Scientist: The target is a BC1872 family protein from Brevibacillus fortis: MTEKQIIETLATKGMEWELGRHAGELFWFEKGLLKTKEKDWNPLQNIADAWQVVEKIKEQTHFFVLSYAEDNEKYAWQADFDDVSVQKIGTGMTVQEAICNAALKVVTLTKR

The starting nanobody, numbered sequentially along its chain, is: EVQLVESGGGLVQAGGSLRLSCVASGILSRRDPVAWYRQPPGNERDWVATIIQDVAFSADSVKGRFTVSRDNAKNTLYLQMNSLEPEDTATYYCWDNNRNIWGQGTLVTVSS

A model of the two together, with the target as the first chain:
């Protein structure tokens, strides 16, 4: 998935936001309420945006762990919203990447 | 076993400031998310602010007014609250994300 596809999936399936226009610009809306400009929200780059994803997803899973993994070659972040499934662990070189990758697995693997 | 103890709550006039402390009986990892939540009377707990690796960020409702910091030598997390409003009245909790450990809370009352 591209970065844009990840952001859009997390906004729609993760945050349950809808895309809409207001005053000629694109915005994300939550149940009709204006949240933020579409271009200004990026959880892959902005940790506060990523943490919004954390707070929303863990309302449903009741679990979130973020850890710094050490290996023989480099350090990496791991995020996990599900204490019973290793398939939903997200990793990345940044905290934001790990959060987004974990959240993406939750919303694509469990939404049926 | 790690325990978290909050302190510094009290009665304050609107527009005033308070600093809350959260002391851990064990070492708080800089890599683990440590957060402040609050529970207004009769309501659910709301996220306030989080710090990871000395990067702090907060909910929109308190952005610019509340600041999270830590003193690793004292194993203590702080919440600096400025420009307090009556709607900030709540019991404030410190939370260690990865251990899923809450403190007992400290009450903040903001009078008009």
């Amino acid at each position: 998935m591209t970065e844009k596809q990840i952001i859009e999936t997390l906004a729609t399936k993760g945050m349950e936001w809808e895309l809409g226009r207001h005053a000629g610009e694109l915005f994300w809306f939550e149940k009709g309420l204006l949240k933020t400009k579409e271009k200004d929200w990026n959880p892959l780059q902005n940790i506060a945006d990523a943490w919004q994803v954390v707070e929303k997803i863990k309302e449903q899973t009741h679990f979130f762990v973020l850890s710094y993994a050490e290996d023989n070659e480099k350090y990496a972040w791991q995020a996990d919203f599900d204490d019973v499934s290793v398939q939903k662990i997200g990793t990345g070189m940044t905290v934001q990447e790990a959060i987004c990758n974990a959240a993406l697995k939750v919303v694509t693997l469990t939404k049926r | 076993e790690v325990q978290l103890v909050e302190s510094g709550g009290g009665l304050v006039q609107a527009g005033g400031s308070l600093r809350l402390s959260c002391v851990a009986s064990g070492i708080l990892s800089r890599r683990d998310p440590v957060a402040w939540y609050r529970q207004p009377p009769g309501n659910e707990r709301d996220w306030v602010a989080t710090i990871i690796q000395d990067v702090a960020f907060s909910a929109d409702s308190v952005k610019g007014r509340f600041t999270v910091s830590r003193d690793n030598a004292k194993n203590t997390l702080y919440l600096q609250m400025n420009s307090l409003e009556p709607e900030d009245t709540a019991t404030y909790y410190c939370w260690d994300n990865n251990r899923n450990i809450w403190g007992q809370g400290t009450l903040v009352t903001v009078s008009s």

All structures and binding effects here are computed predictions, presumably reasonable guesses but not measurements.

What happens with isoleucine in place of Asn98, in the binder's CDR3?

Colleague: The modelled interface deteriorates sharply. Asn98 rests against target Val65 and hydrogen-bonds to the backbone of Leu66. Isoleucine's side chain cannot make such a bond, which may be why the variant finds no reliable placement.

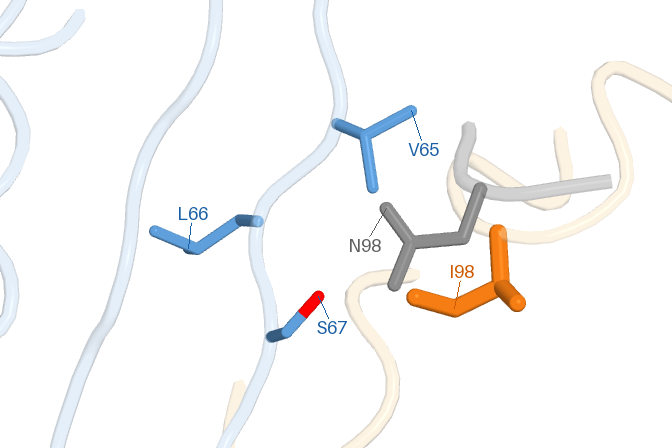
Isoleucine replacing Asn98 near target Val65, Leu66 and Ser67, with the old side chain gray, the new one orange and target residues blue. Each close-up shows one of several predicted models, with close polar atoms joined by dashes; a bond that most other predictions lack is treated as absent in the text.

Scientist: And threonine in place of Ala56, in CDR2?

Colleague: That is a poorer predicted binder, with an uncertain pose. Ala56 has no consistent contact with the target, so the contacts offer no explanation.

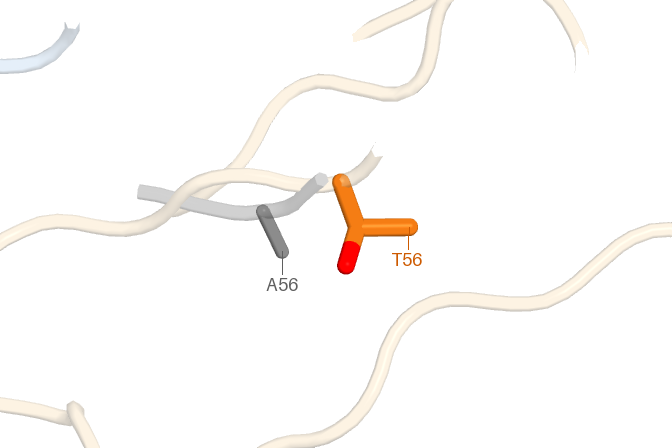
Threonine replacing Ala56, with no target residue near enough to draw.

Scientist: What about threonine in place of Asn97 together with histidine in place of Asn98?

Colleague: The modelled interface improves, and this variant becomes the parent sequence. Thr97 gives up asparagine's hydrogen bond to the target's Phe64 backbone and only grazes Trp51, Phe64, Val65 and Leu66. His98 trades the Val65 and Leu66 contacts for a hydrogen bond to Ser67. Binder Trp95 gains packing against Phe64, while binder Pro33 loses Trp51 and Ile52 loses Leu66. Neither substitution can be credited separately.

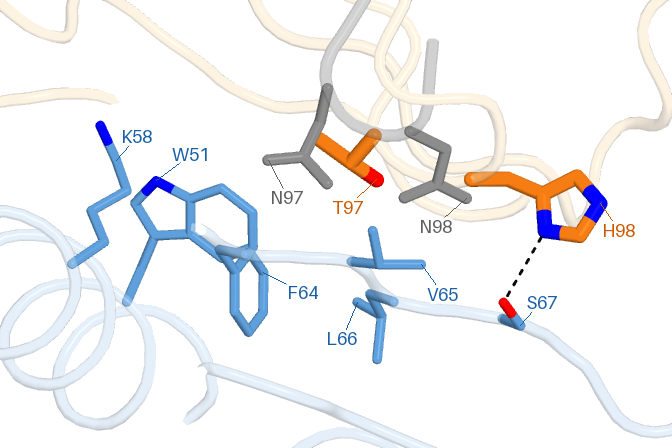
Thr97 and His98 replacing asparagines near target Trp51, Lys58 and Phe64 through Ser67.

Scientist: Suppose we put isoleucine in place of Phe57 in CDR2, and phenylalanine in place of Asn100 in CDR3.

Colleague: The result is a much poorer predicted binder, with no dependable pose. Phe57 lies against Ile47, Ala48 and Trp51 on a target helix, whereas Asn100 only brushes Phe63 and Val65. Losing the broad ring at 57 is a plausible cause, but either substitution could contribute.

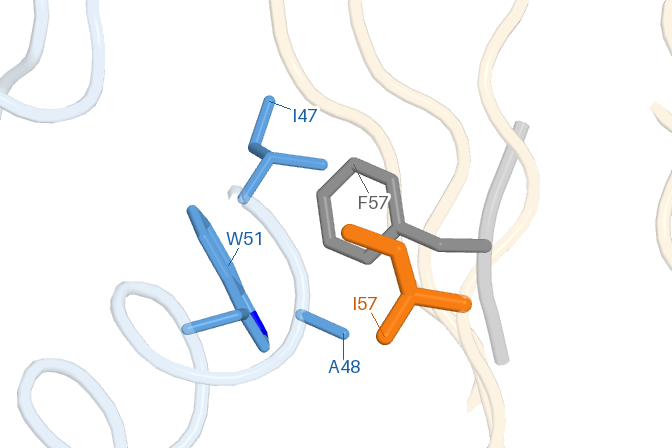
Isoleucine replacing Phe57 beside target Ile47, Ala48 and Trp51.

Scientist: How does glutamate in place of Gln53, in CDR2, fare?

Colleague: It gives a better predicted binder and is carried forward. Both side chains pack against target Trp77, so the substitution keeps the shape while adding negative charge. Elsewhere, binder Thr97 gains a main-chain hydrogen bond with the backbone of target Leu66. The contacts do not show how the charge might help.

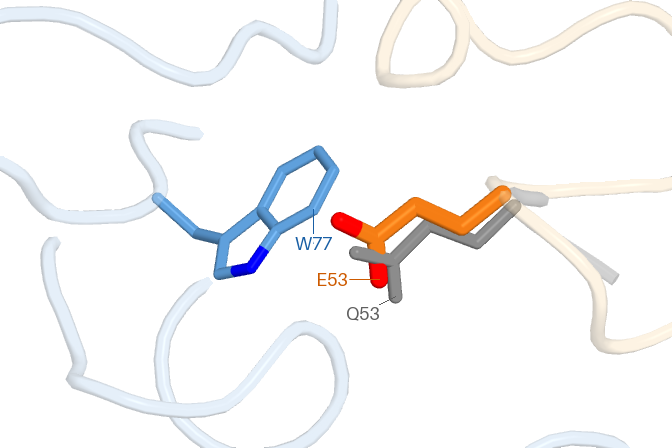
Glutamate replacing Gln53 beside target Trp77.

Scientist: What does arginine in place of Asp32, in CDR1, do?

Colleague: The modelled interface deteriorates greatly. Neither residue touches the target consistently, so direct contacts cannot account for it. Reversing the charge might disturb the loop or the longer-range electrostatics.

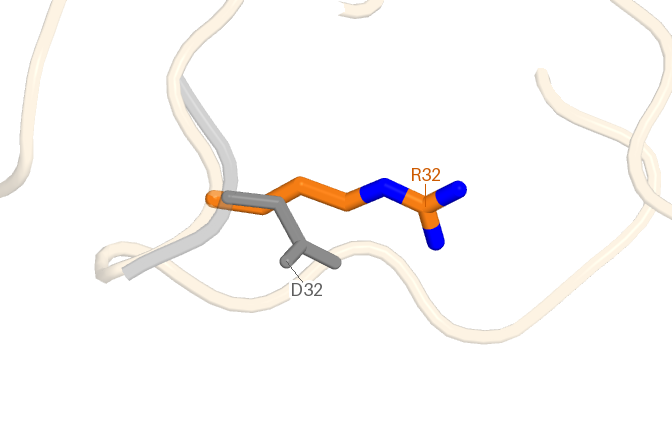
Arginine replacing Asp32, with no target residue within drawing distance.

Scientist: Take aspartate in place of Pro33, in CDR1, with tyrosine in place of Phe57.

Colleague: Together they make a far poorer predicted binder that has no convincing pose. Pro33 normally sits against target Leu66, and Phe57 against Ile47, Ala48 and Trp51. Both substitutions bring polar groups to greasy surfaces, though their effects cannot be separated.

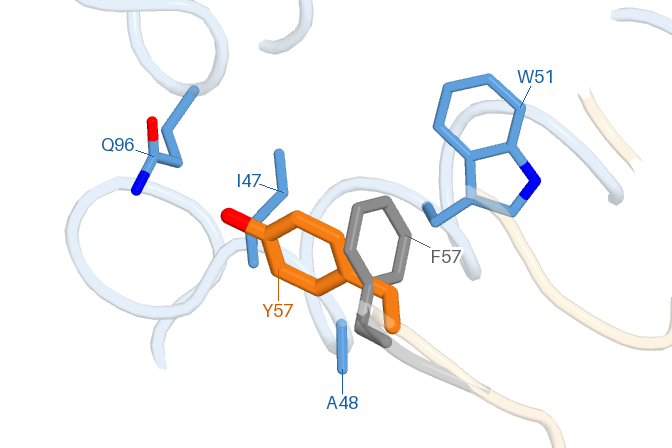
Tyrosine replacing Phe57, overlaid on the parent pose near target Ile47, Ala48, Trp51 and Gln96.

Scientist: And phenylalanine in place of Glu53?

Colleague: The modelled interface deteriorates severely. An aromatic ring might seem a natural partner for target Trp77, which Glu53 packs against, yet the variant cannot be placed reliably. The site may prefer a slimmer, polar side chain.

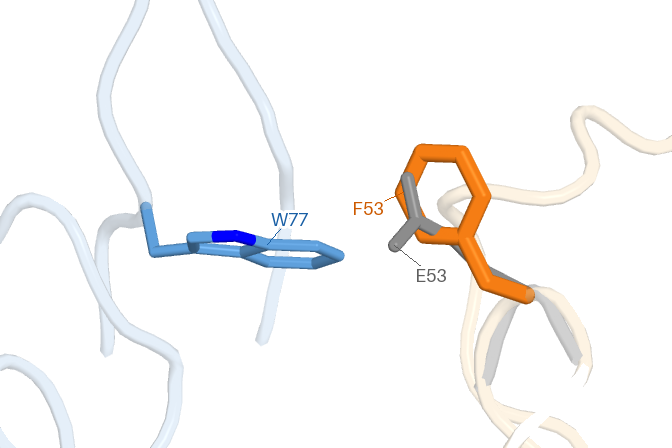
Phenylalanine replacing Glu53, overlaid on the parent pose beside target Trp77.

Scientist: What about alanine in place of Pro33 and asparagine in place of His98?

Colleague: This is a much poorer predicted binder. Proline's packing on target Leu66 dwindles to glancing contact with Trp51 and Leu66, and Asn98 leaves Ser67 to skim Phe64 and Val65. Binder Ile52 regains Leu66, but Phe57 loses Ala48 and Thr97 loses its backbone bond to Leu66. The fit seems looser, with either substitution potentially responsible.

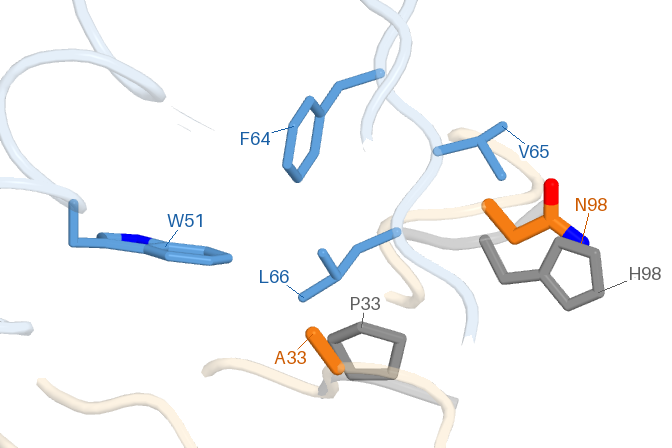
Ala33 and Asn98 near target Trp51, Phe64, Val65 and Leu66, with the parent overlaid on the variant's pose.

Scientist: How about glutamine in place of Phe57?

Colleague: The modelled interface deteriorates drastically. The nanobody adopts a different pose, in which Gln57 packs on target Leu34 and hydrogen-bonds to its backbone, abandoning Ile47, Ala48 and Trp51. As this is a lone substitution, it suggests that the nonpolar ring helps anchor the parent pose.

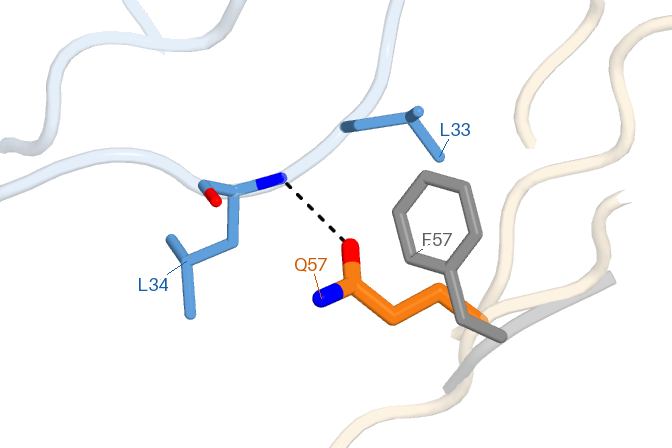
Glutamine replacing Phe57 near target Leu33 and Leu34, with the parent overlaid on the variant's pose.

Scientist: What comes of arginine in place of Glu53 plus leucine in place of Phe57?

Colleague: A far poorer predicted binder, without a trustworthy pose. Arginine reverses the charge beside target Trp77, while leucine stays hydrophobic but offers Ile47, Ala48 and Trp51 no flat ring. The pair alone cannot tell us which matters.

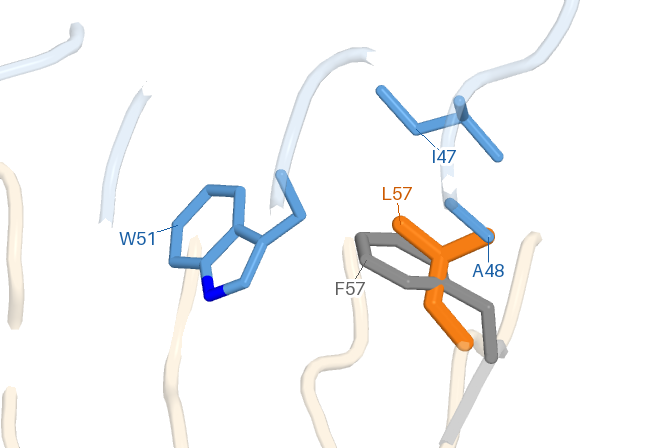
Leucine replacing Phe57, overlaid on the parent pose near target Ile47, Ala48 and Trp51.

Scientist: And arginine in place of Glu53 by itself?

Colleague: The modelled interface again deteriorates sharply, and the pose is unresolved. Arginine is therefore damaging enough alone, which leaves leucine at 57 unjudged. Glutamine and glutamate both pack against target Trp77, so arginine's extra length or positive charge may be the difficulty.

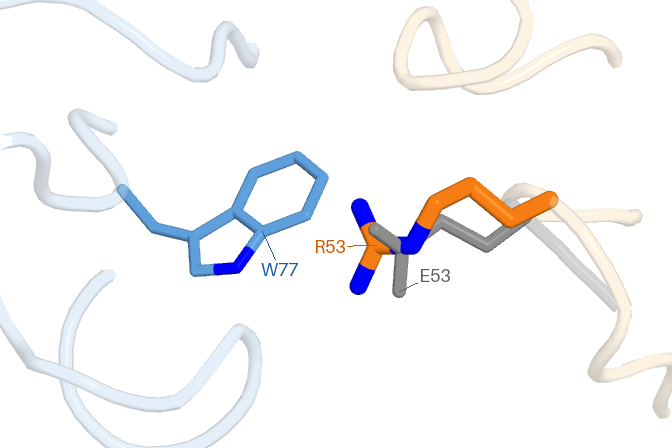
Arginine replacing Glu53, overlaid on the parent pose beside target Trp77.

Scientist: Consider phenylalanine in place of Pro33 with isoleucine in place of Thr97.

Colleague: That variant is a much poorer predicted binder. Phe33 reaches beyond target Leu66 to Ser67 and Trp77. Ile97 keeps Trp51 and adds Phe64 and Val65, but lacks threonine's backbone bond to Leu66. The added bulk may hold the backbones apart, although neither substitution is isolated.

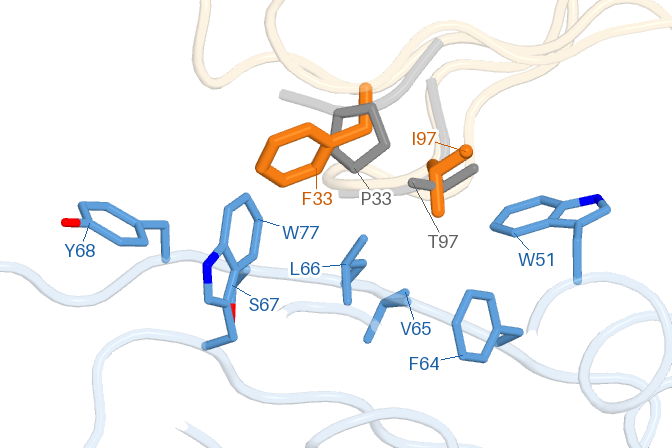
Phe33 and Ile97 near target Trp51, Phe64 through Tyr68, and Trp77.

Scientist: What about isoleucine in place of Val55 and histidine in place of Phe57, both in CDR2?

Colleague: The modelled interface deteriorates markedly, leaving no credible pose. Val55 only grazes target Ile47, while Phe57 covers it along with Ala48 and Trp51. Histidine's smaller, more polar ring may suit that patch badly, but Ile55 could share the blame.

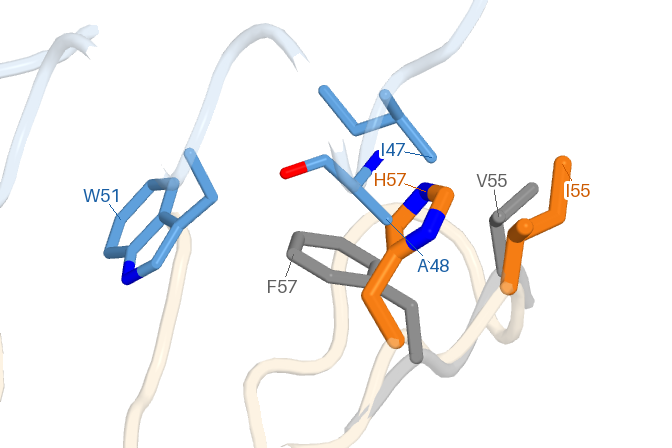
His57 and Ile55, overlaid on the parent pose near target Ile47, Ala48 and Trp51.

Scientist: How does valine in place of Thr97 do?

Colleague: The modelled interface improves, making this the new parent sequence. Valine keeps the packing on target Trp51 and the backbone bond to Leu66, and also nestles against Phe64, Val65 and Leu66. It exchanges threonine's hydroxyl for a methyl group, which probably suits these nonpolar neighbours while adding little bulk.

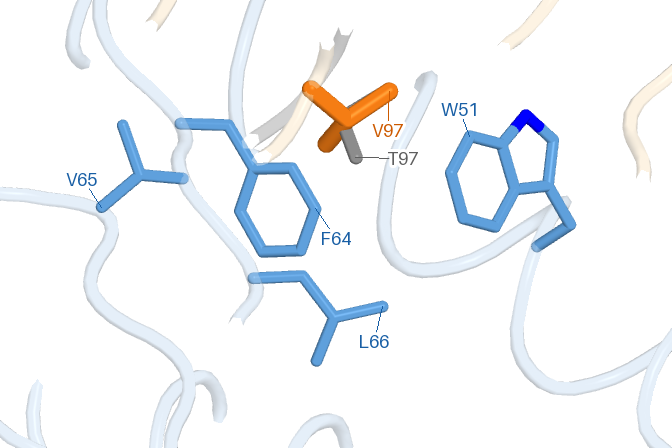
Valine replacing Thr97 among target Trp51, Phe64, Val65 and Leu66.

Scientist: And asparagine in place of Thr50, in CDR2?

Colleague: It yields a far poorer predicted binder whose placement is uncertain. Thr50 packs against target Trp51, and asparagine's more polar, unbranched stem and amide may fit that ring less well than compact threonine.

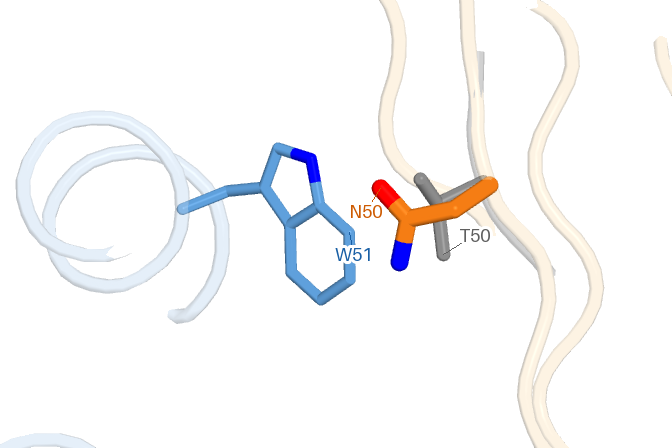
Asparagine replacing Thr50, overlaid on the parent pose beside target Trp51.

Scientist: What happens with methionine in place of Pro33?

Colleague: The modelled interface deteriorates. Methionine touches target Trp51 and Phe64 as well as proline's partner Leu66, but the pose shifts. Binder Tyr37 gains a hydrogen bond to Trp51, Trp47 swaps Glu55 for Ala48, Ile52 swaps Val95 for Leu66, and Arg31 loses Tyr68. Extra local contact apparently comes at the expense of the surrounding fit.

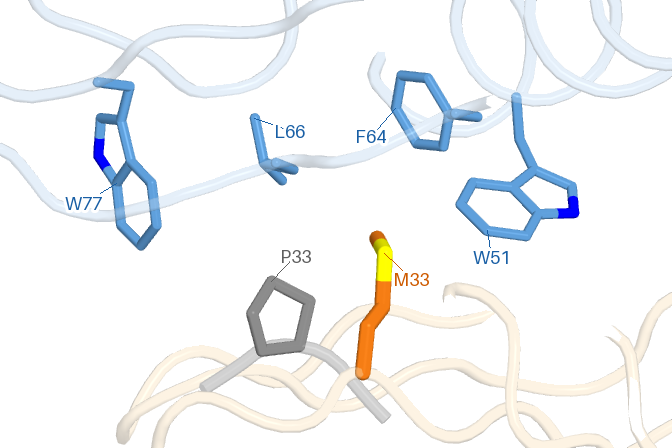
Methionine replacing Pro33 near target Trp51, Phe64, Leu66 and Trp77.

Scientist: And phenylalanine in place of Ile52 with tryptophan in place of Val55, in CDR2?

Colleague: The pair makes a much poorer predicted binder with no settled pose. Ile52 fits against target Trp77 and Val95, and Val55 lies just within reach of Ile47. The larger rings may crowd the loop, though either could be at fault.

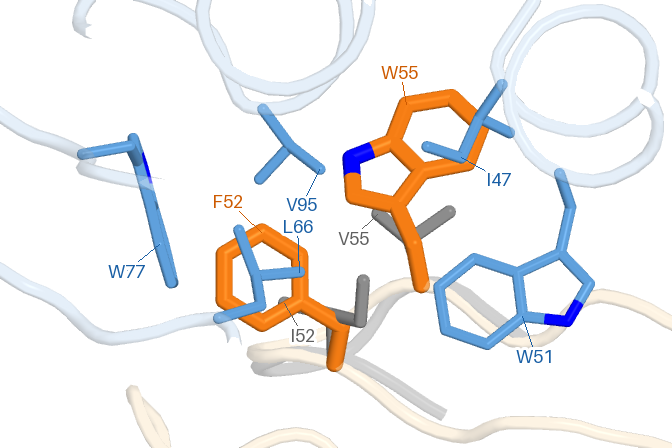
Phe52 and Trp55, overlaid on the parent pose near target Ile47, Trp51, Leu66, Trp77 and Val95.

Scientist: Which design comes out best overall?

Colleague: The one carrying Glu53, Val97 and His98. It is a far better predicted binder than the start, and its interface is modelled with confidence: EVQLVESGGGLVQAGGSLRLSCVASGILSRRDPVAWYRQPPGNERDWVATIIEDVAFSADSVKGRFTVSRDNAKNTLYLQMNSLEPEDTATYYCWDVHRNIWGQGTLVTVSS

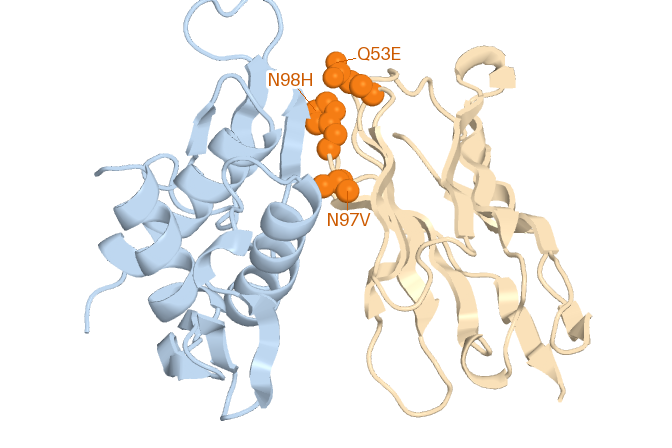
The final complex, with the target pale blue, the binder pale orange and side chains that differ from the start as orange spheres.

Scientist: So what does this target want from a binder?

Colleague: The predictions favor close nonpolar packing around target Trp51, supplied by binder Trp47, Thr50, Phe57 and Val97. Position 57 appears to want a hydrophobic ring, which also covers Ile47. Position 97 suits a compact nonpolar side chain that meets Phe64, Val65 and Leu66 while allowing the backbone bond to Leu66. Beside it, binder His98 rests on Ser67, and Pro33 also covers Leu66.

At target Trp77, the predictions favor glutamate at binder position 53, with Ile52 bridging to Val95. Around this core, binder Arg31 hydrogen-bonds to Tyr68, Tyr37 hydrogen-bonds to Glu55, and Trp95 packs on Lys58 and Phe64, though none of these was varied.

The predictions argue against arginine or phenylalanine at 53, glutamine at 57, asparagine at 50, isoleucine at 98 and extra bulk at 33. Even Asp32 and Ala56, with no consistent target contact, seem best left alone. The favored changes are mostly modest adjustments of chemistry that preserve the fit.